# A nanobody against a Vibrio ferredoxin domain

The site on this 2Fe-2S ferredoxin-type domain-containing protein from Vibrio poses two chemical problems side by side. A loop rich in cysteine, glycine and basic residues presents charges and polar backbone, while the neighboring helix and chain end present greasy side chains. A binder has to cover the one without stranding the polar groups of the other.

Target sequence: MTVELVVNNKTNMVTKGESISDKAHSIEGAEFSCLKGKCGRCLVEVINGELGHLSNSELEFLKLMGLATDGKYRLLCQGIAKSNAVVRKF

Starting nanobody: QVQLVESGGGLVQAGGSLRLSCAASGLTLSTNIVGWFRQAPGKEREFVAAINWSGNTIYADSVKGRFTISRDNSKNTQYLQMNSLKPEDTAVYYCAALIFDDDDGRYGYPYWGQGTQVTVSS

Predicted complex (target, then binder):
Amino acid sequence: MTVELVVNNKTNMVTKGESISDKAHSIEGAEFSCLKGKCGRCLVEVINGELGHLSNSELEFLKLMGLATDGKYRLLCQGIAKSNAVVRKF
Amino acid sequence: QVQLVESGGGLVQAGGSLRLSCAASGLTLSTNIVGWFRQAPGKEREFVAAINWSGNTIYADSVKGRFTISRDNSKNTQYLQMNSLKPEDTAVYYCAALIFDDDDGRYGYPYWGQGTQVTVSS
Repeated sequence: MTVELVVNNKTNMVTKGESISDKAHSIEGAEFSCLKGKCGRCLVEVINGELGHLSNSELEFLKLMGLATDGKYRLLCQGIAKSNAVVRKF
Repeated sequence: QVQLVESGGGLVQAGGSLRLSCAASGLTLSTNIVGWFRQAPGKEREFVAAINWSGNTIYADSVKGRFTISRDNSKNTQYLQMNSLKPEDTAVYYCAALIFDDDDGRYGYPYWGQGTQVTVSS
């Protein structure tokens, strides 16, 4: 029922299928603000694993920054905890 | 009133260097994502480089290893050091800042400077 989300070597346990924004206040190693995929505070590089579909606001942010939209870069607050993942904070 | 003022553009021969400056007022660069975009004639504006509040940087692939973004917080100014310039770097370079708005979820739309022309001759 839980998966590991590792952010900058800090392990967080989250419920499989849970929106990361719902647990943003408890995620160690990450920084959040807007929780709407707009501010960029939660930008991460995905080292291993995946975080589900990219939201429309997240895609707009990544395109503005010229970053890949294939899941290599994510706004963590828009992610879904599907499986174990390792990310590095921007 | 937010103002971003670029300077340092000009004409330079291929292989040369330029340093662009962007002085900000009405906004603190060190608490925002700030950076540079460029637009060549007949092309869409493209991302060049950004630096966040922690000093971490992102570069477009076409400029990695040649361009360096930096920030002087005491002067509220960011810089783009451009080395090993190529004719393809010819463009108007824009300073940009993403303003966070946590009340209505507005997109992190950048404020833009007026632009500074960089021309690299062969």

Each effect reported here rests on a structure prediction model's score for the interface, so structures and outcomes alike are computed rather than measured. Residues are numbered sequentially along each chain, not by an antibody scheme. Every variant was built on and compared with the reference, meaning the best design up to that point.

## The hydrophobic patch and the rim of the cysteine loop

The first variant combined Asn32 to His and Val34 to Thr in CDR1 with Asn52 to Phe in CDR2. It was predicted to boost binding and became the reference. Asn52 had touched the target's Phe90 and hydrogen-bonded to its backbone. Phe52 gave up that bond but reached the target's Leu43 and Met65 as well as Phe90, while the binder's Trp53 picked up target Gly40. Neither CDR1 position made steady contact before or after. A ring among nonpolar neighbors is the likeliest explanation, though the three changes were not separated.

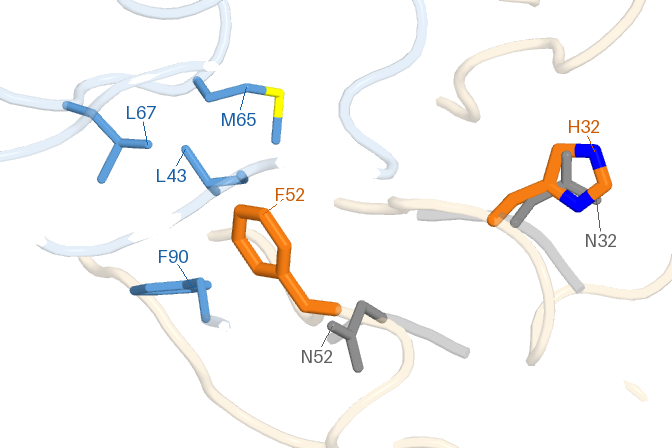
Asn52 to Phe and Asn32 to His with target Leu43, Met65, Leu67 and Phe90, showing old side chains in gray, new ones in orange and target residues in blue. Each close-up shows one of several predicted models, with close polar atoms joined by dashes; the text goes by what most predictions agree on, which may be fewer bonds.

Gly108 to Ile, in CDR3, left predicted affinity about the same, and glycine stayed. A backbone-to-backbone hydrogen bond with the target's Lys38 gave way to packing against Lys38 and Cys39, perhaps an even trade.

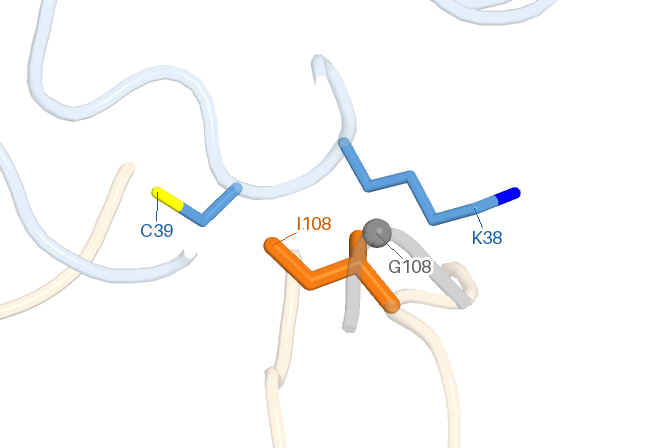
Gly108 to Ile beside target Lys38 and Cys39.

Thr31 to Val, in CDR1, made no real difference to the score and was not kept. Both residues hydrogen-bonded to the target's Arg41 through their own backbone, which may explain why the hydroxyl was dispensable. A new contact between the binder's Tyr107 and target Lys36 brought no evident benefit.

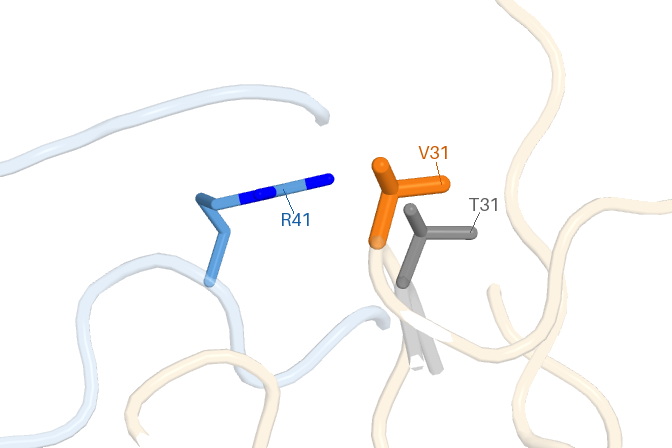
Thr31 to Val beside target Arg41.

Leu98 to Val, in CDR3, was also neutral by the score, so leucine remained. Leucine had rested against the target's Leu64, whereas the shorter valine touched Cys39, apparently exchanging one nonpolar contact for another of similar worth.

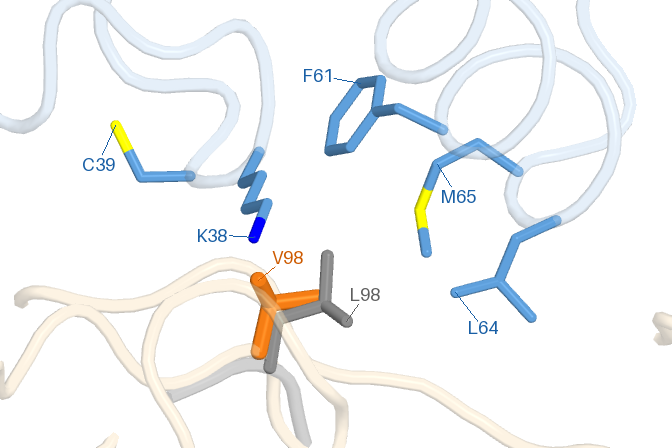
Leu98 to Val among target Lys38, Cys39, Phe61, Leu64 and Met65.

## CDR2 and CDR3 across both surfaces

Trp53 to His, Asn56 to Ser and Gly108 to Leu together were predicted to diminish binding and were dropped. In the reference, Trp53 lay against the target's Gly40 and Arg41, Asn56 touched Phe90, and Gly108 bonded to the backbone of Lys38. The variant had no reliable pose from which to read new contacts. Shrinking two contacting side chains could have cost surface, but no single substitution can be blamed.

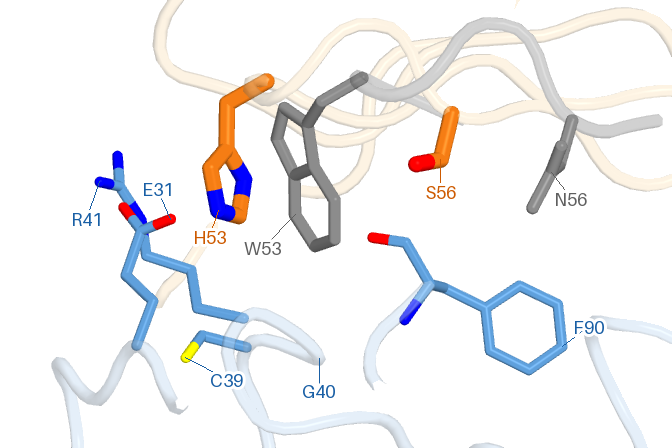
Trp53 to His and Asn56 to Ser with target Glu31, Cys39, Gly40, Arg41 and Phe90.

Ile33 to Thr in CDR1, paired with Ile58 to Val in CDR2, gave higher predicted affinity, and both were carried forward. Ile33 had touched the target's Gly40, Phe61 and Met65, of which threonine kept only Met65. Val58 retained isoleucine's contacts with target Leu67 and Phe90 and added Gly66, and the binder's Phe52 now reached Leu67 too. The smaller side chains may have let CDR2 settle more snugly, though their separate shares are unknown.

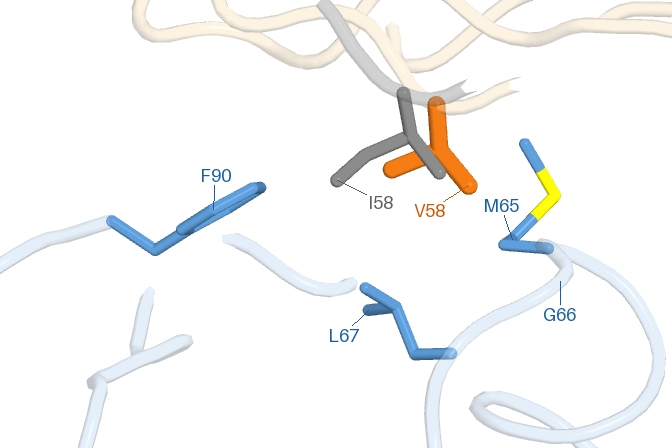
Ile58 to Val with target Met65, Gly66, Leu67 and Phe90.

With Pro110 to Leu, in CDR3, predicted binding was essentially unchanged, and proline was retained. Leucine packed against the target's Leu64, which proline had only grazed, while the binder's Leu98 shifted from target Met65 to Cys39. The added contact brought no net gain.

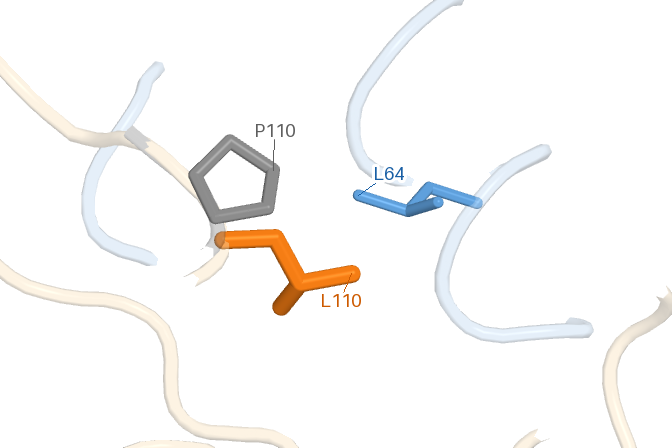
Pro110 to Leu beside target Leu64.

Phe100 to Tyr, in CDR3, was expected to enhance affinity greatly, and this variant became the reference. Phenylalanine had contacted the target's Ser33 and Cys39, and tyrosine lay against Cys34, Lys36 and Cys39. The binder's Thr33 also gained a hydrogen bond to the backbone of target Cys39 and a contact with Phe61. A ring with a polar tip plausibly suits this loop better than plain hydrocarbon, although no hydrogen bond from the new hydroxyl was seen.

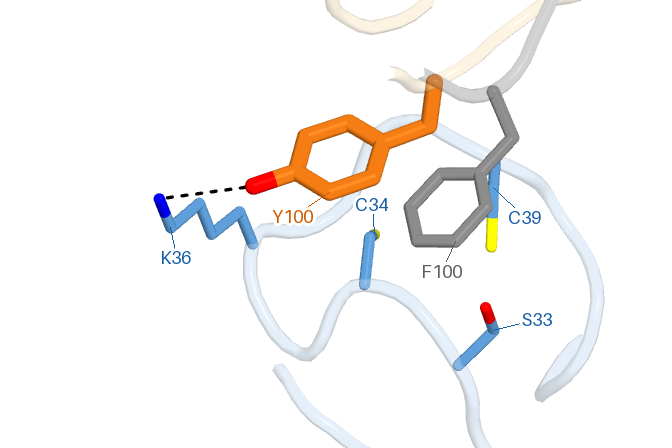
Phe100 to Tyr with target Ser33, Cys34, Lys36 and Cys39.

## Around the target's Met65 and Phe90

Val58 to Leu with Pro110 to Ala was far inferior by the score and was set aside. Of valine's target partners, Gly66, Leu67 and Phe90, leucine kept only Leu67. Alanine lost the contact that proline made with target Leu64 in this reference. The binder's Thr33 also lost its hold on target Cys39 and Phe61, and Leu98 came off Met65. The interface seems to have loosened broadly, through either substitution or both.

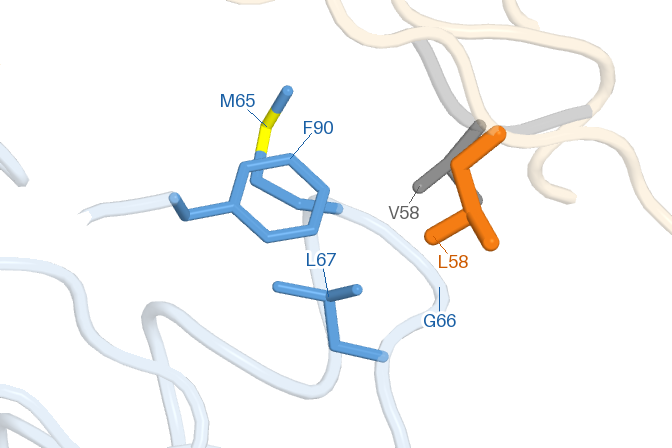
Val58 to Leu with target Met65, Gly66, Leu67 and Phe90.

For Phe52 to Leu, predicted affinity was much lower, so phenylalanine stayed. The ring had spanned the target's Leu43, Phe61, Met65, Leu67 and Phe90. Leucine failed to reach Phe61 and Leu67, and the binder's Val58 lost target Gly66. Hydrophobicity alone appears insufficient here, probably because it takes a broad ring to bridge the patch.

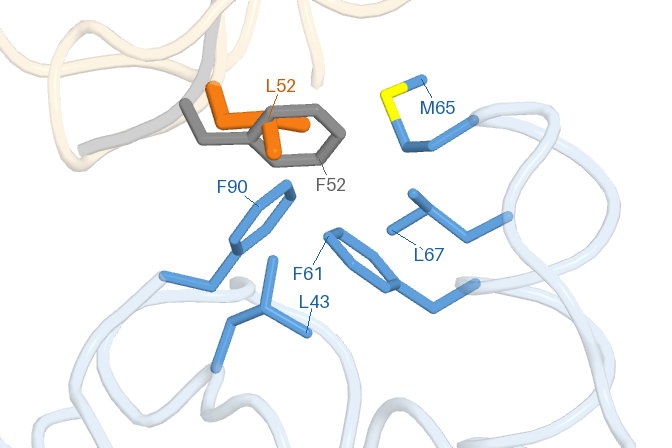
Phe52 to Leu among target Leu43, Phe61, Met65, Leu67 and Phe90.

A variant carrying Phe52 to Ile, Leu98 to Phe and Tyr100 to Arg was predicted to diminish binding sharply and was discarded. No trustworthy pose emerged. It altered the ring on the hydrophobic patch, the leucine against target Phe61 and Met65, and the tyrosine on the cysteine loop all at once. Arginine would also bring positive charge near the target's Lys36, but this variant could not separate the possible causes.

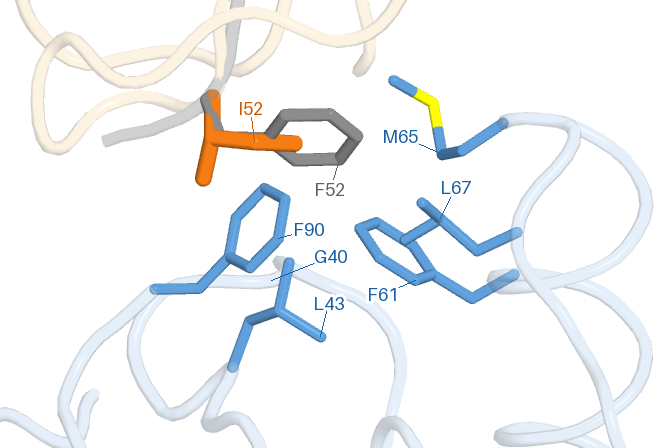
Phe52 to Ile with target Gly40, Leu43, Phe61, Met65, Leu67 and Phe90.

Ser54 to Met, in CDR2, was expected to reduce affinity substantially and was not adopted. Serine had hydrogen-bonded to the backbone of Phe90, the target's last residue. Methionine touched target Lys89 instead, and the binder's Asn56 took over the bond. Meanwhile Thr33, Phe52 and Val58 of the binder lost target Phe61, Leu67 and Gly66, respectively, suggesting that the longer side chain disturbed the seating of its neighbors.

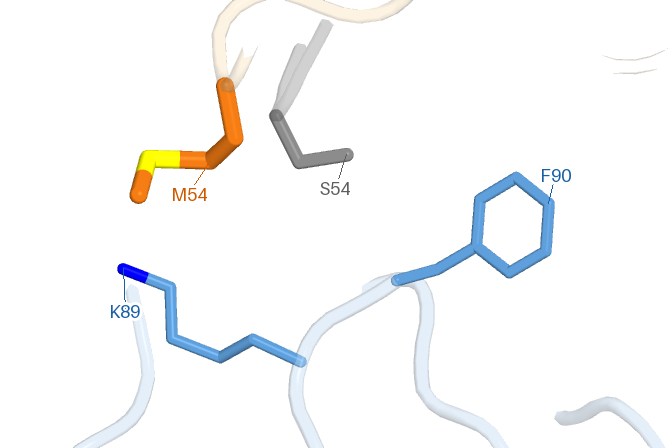
Ser54 to Met beside target Lys89 and Phe90.

Ala50 to Leu in CDR2, together with Tyr107 to Leu in CDR3, was far inferior by the score, and neither was kept. Alanine had just brushed the target's Met65, and tyrosine had lain against Lys38. The variant could not be placed with confidence, so crowding near Met65 and loss of the ring beside the lysine both remain conjectures.

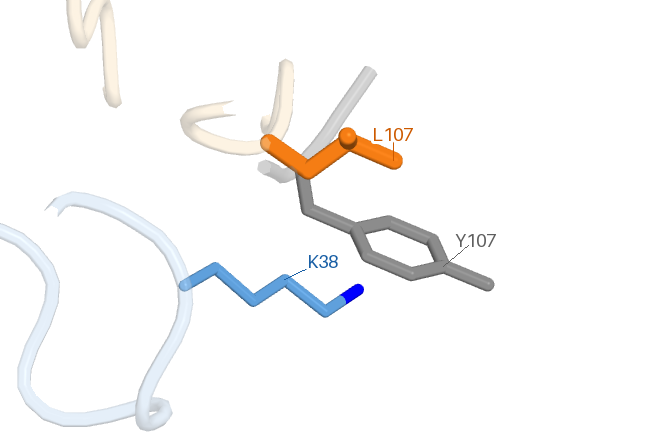
Tyr107 to Leu beside target Lys38.

Phe52 to Ile on its own gave much lower predicted affinity, leaving the reference in place. The ring's extensive packing gave way to an uncertain pose. This substitution was therefore enough to produce a loss like that of the earlier triple variant, which says little about Phe98 or Arg100. As with leucine, a branched aliphatic side chain seems a poor substitute for the flat ring.

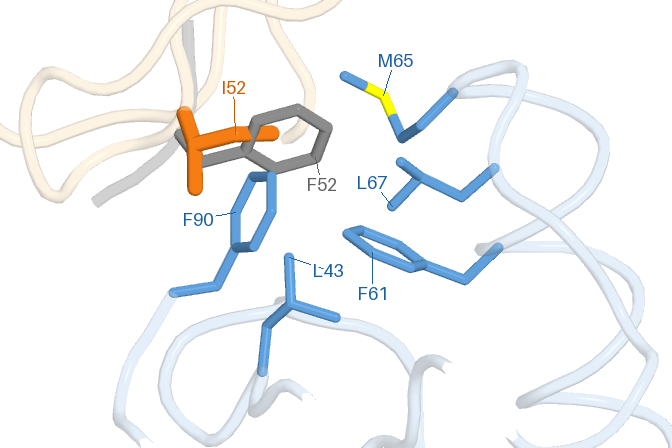
Phe52 to Ile among target Leu43, Phe61, Met65, Leu67 and Phe90.

Ser54 to Phe was predicted to diminish binding severely, and serine was retained. The new ring packed against the target's Phe90, with the backbone hydrogen bond again passing to the binder's Asn56. However, the binder's Thr33 lost target Cys39 and Phe61, and Val58 lost Gly66. Both bulky replacements at position 54 thus cost contacts elsewhere, which points to a need for something small and polar.

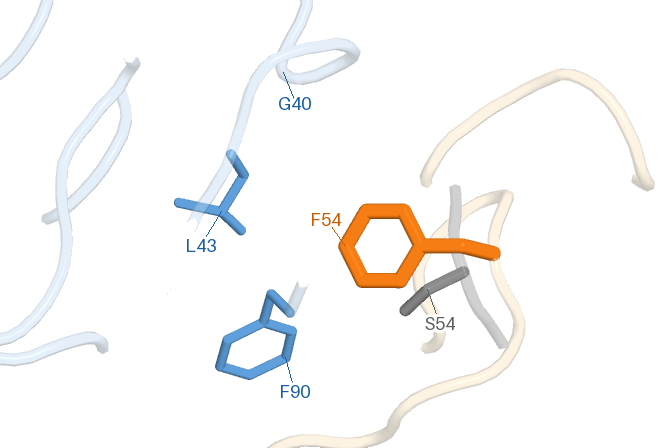
Ser54 to Phe with target Gly40, Leu43 and Phe90.

## CDR3 between the target's Lys38 and Leu64

Gly108 to Asn was expected to enhance affinity markedly and was carried into the reference. Glycine had by now been only in faint contact with the target's Lys38, and asparagine made no steady contact at all. The gains were elsewhere: the binder's Trp53 reached target Ser33 and Cys39, and Tyr109 reached Glu60. Asparagine may favor a useful CDR3 shape, but its own contacts do not explain the result. Isoleucine had been neutral here in an earlier background, so simply replacing glycine may not be enough.

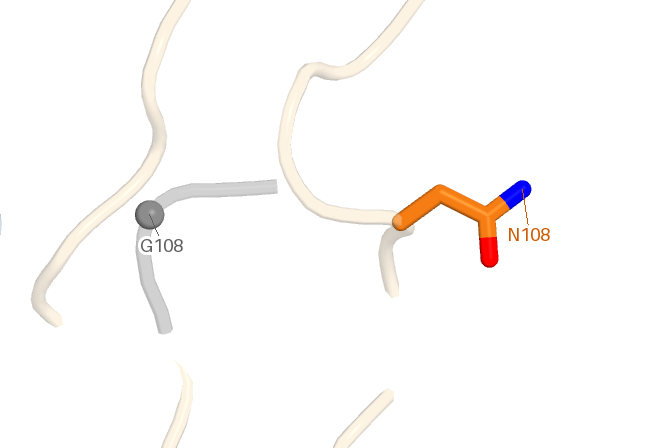
Gly108 to Asn, with the old binder laid onto the new pose and no target residue close enough to be drawn.

Tyr109 to Arg made predicted affinity much lower and was rejected. Tyrosine had hydrogen-bonded to the backbone of the target's Lys38 while packing against Lys38, Glu60 and Leu64, linking loop and helix. Arginine held none of these, despite the chance to pair with the glutamate. The binder's Trp53 lost target Ser33 and Cys39, and Tyr100 lost Cys39 while gaining Lys36. A flexible cation evidently could not reproduce the ring's bridging role.

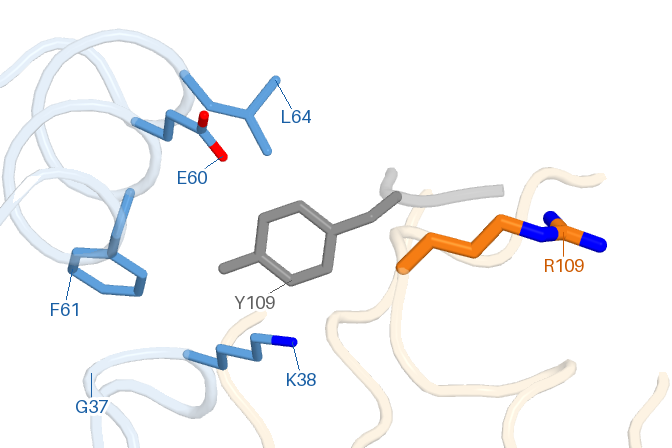
Tyr109 to Arg with target Gly37, Lys38, Glu60, Phe61 and Leu64.

Pro110 to Phe was far inferior by the score, so proline stayed. Phenylalanine added the target's Met65 to the existing Leu64 contact, and the binder's Asn108 gained packing and a hydrogen bond with target Lys38. Yet the binder's Thr33 lost target Phe61, and Trp53 lost both its packing and its backbone hydrogen bond with Cys39. Since leucine had been tolerated earlier, the larger ring may have shifted the binder off better contacts.

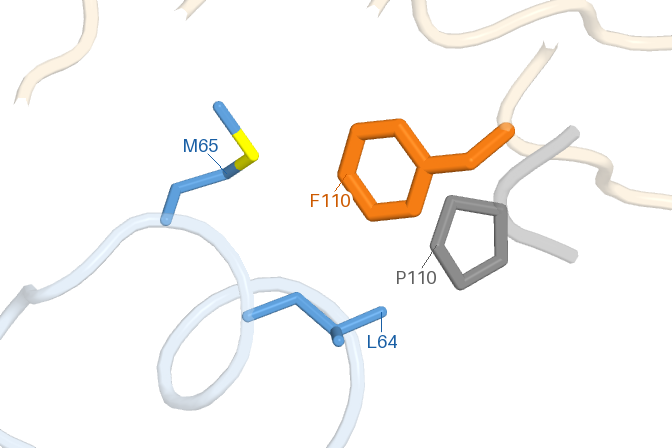
Pro110 to Phe beside target Leu64 and Met65.

## The assembled interface

The best design overall was the Gly108 to Asn variant, which also carried His32, Thr33, Thr34, Phe52, Val58 and Tyr100. Its interface was modelled confidently, and its predicted affinity was far higher than that of the start.

Final nanobody: QVQLVESGGGLVQAGGSLRLSCAASGLTLSTHTTGWFRQAPGKEREFVAAIFWSGNTVYADSVKGRFTISRDNSKNTQYLQMNSLKPEDTAVYYCAALIYDDDDGRYNYPYWGQGTQVTVSS

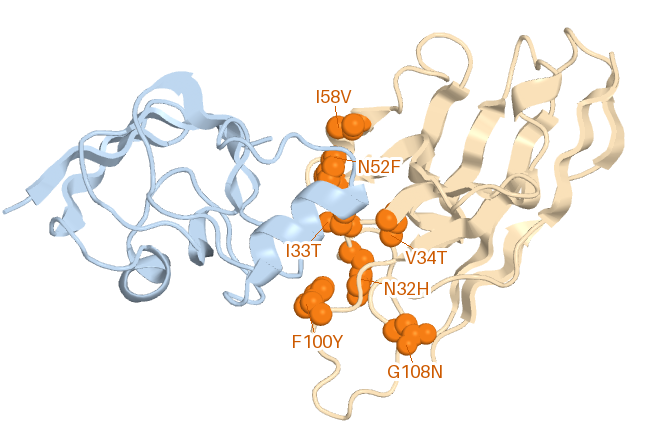
The whole final complex, with the target in pale blue, the binder in pale orange and side chains that differ from the start as orange spheres.

On the target's hydrophobic patch of Leu43, Phe61, Met65, Leu67 and Phe90, the predictions favor a broad aromatic ring at binder position 52, surrounded by the modest nonpolar side chains of Ala50, Val58 and Leu98, with framework Phe47 on Met65. At the target's chain end, they favor a small hydrogen-bonding serine at binder position 54.

Along the cysteine loop, they favor aromatics with polar groups. The binder's Tyr100 covered the target's cysteines, its Trp53 and Thr33 bonded to the backbone of target Cys39, and its Tyr109 joined Lys38 to the helix. The binder's Asp103 supplied a salt bridge to target Lys36, though it was never varied. Asparagine is preferred at binder position 108, apparently for an indirect effect.

The predictions argue against leucine or isoleucine at binder position 52, bulk at 54, arginine at 109 and phenylalanine at 110. Above all, they favor keeping loop and patch engaged together, since a new local contact repeatedly failed to make up for contacts lost elsewhere.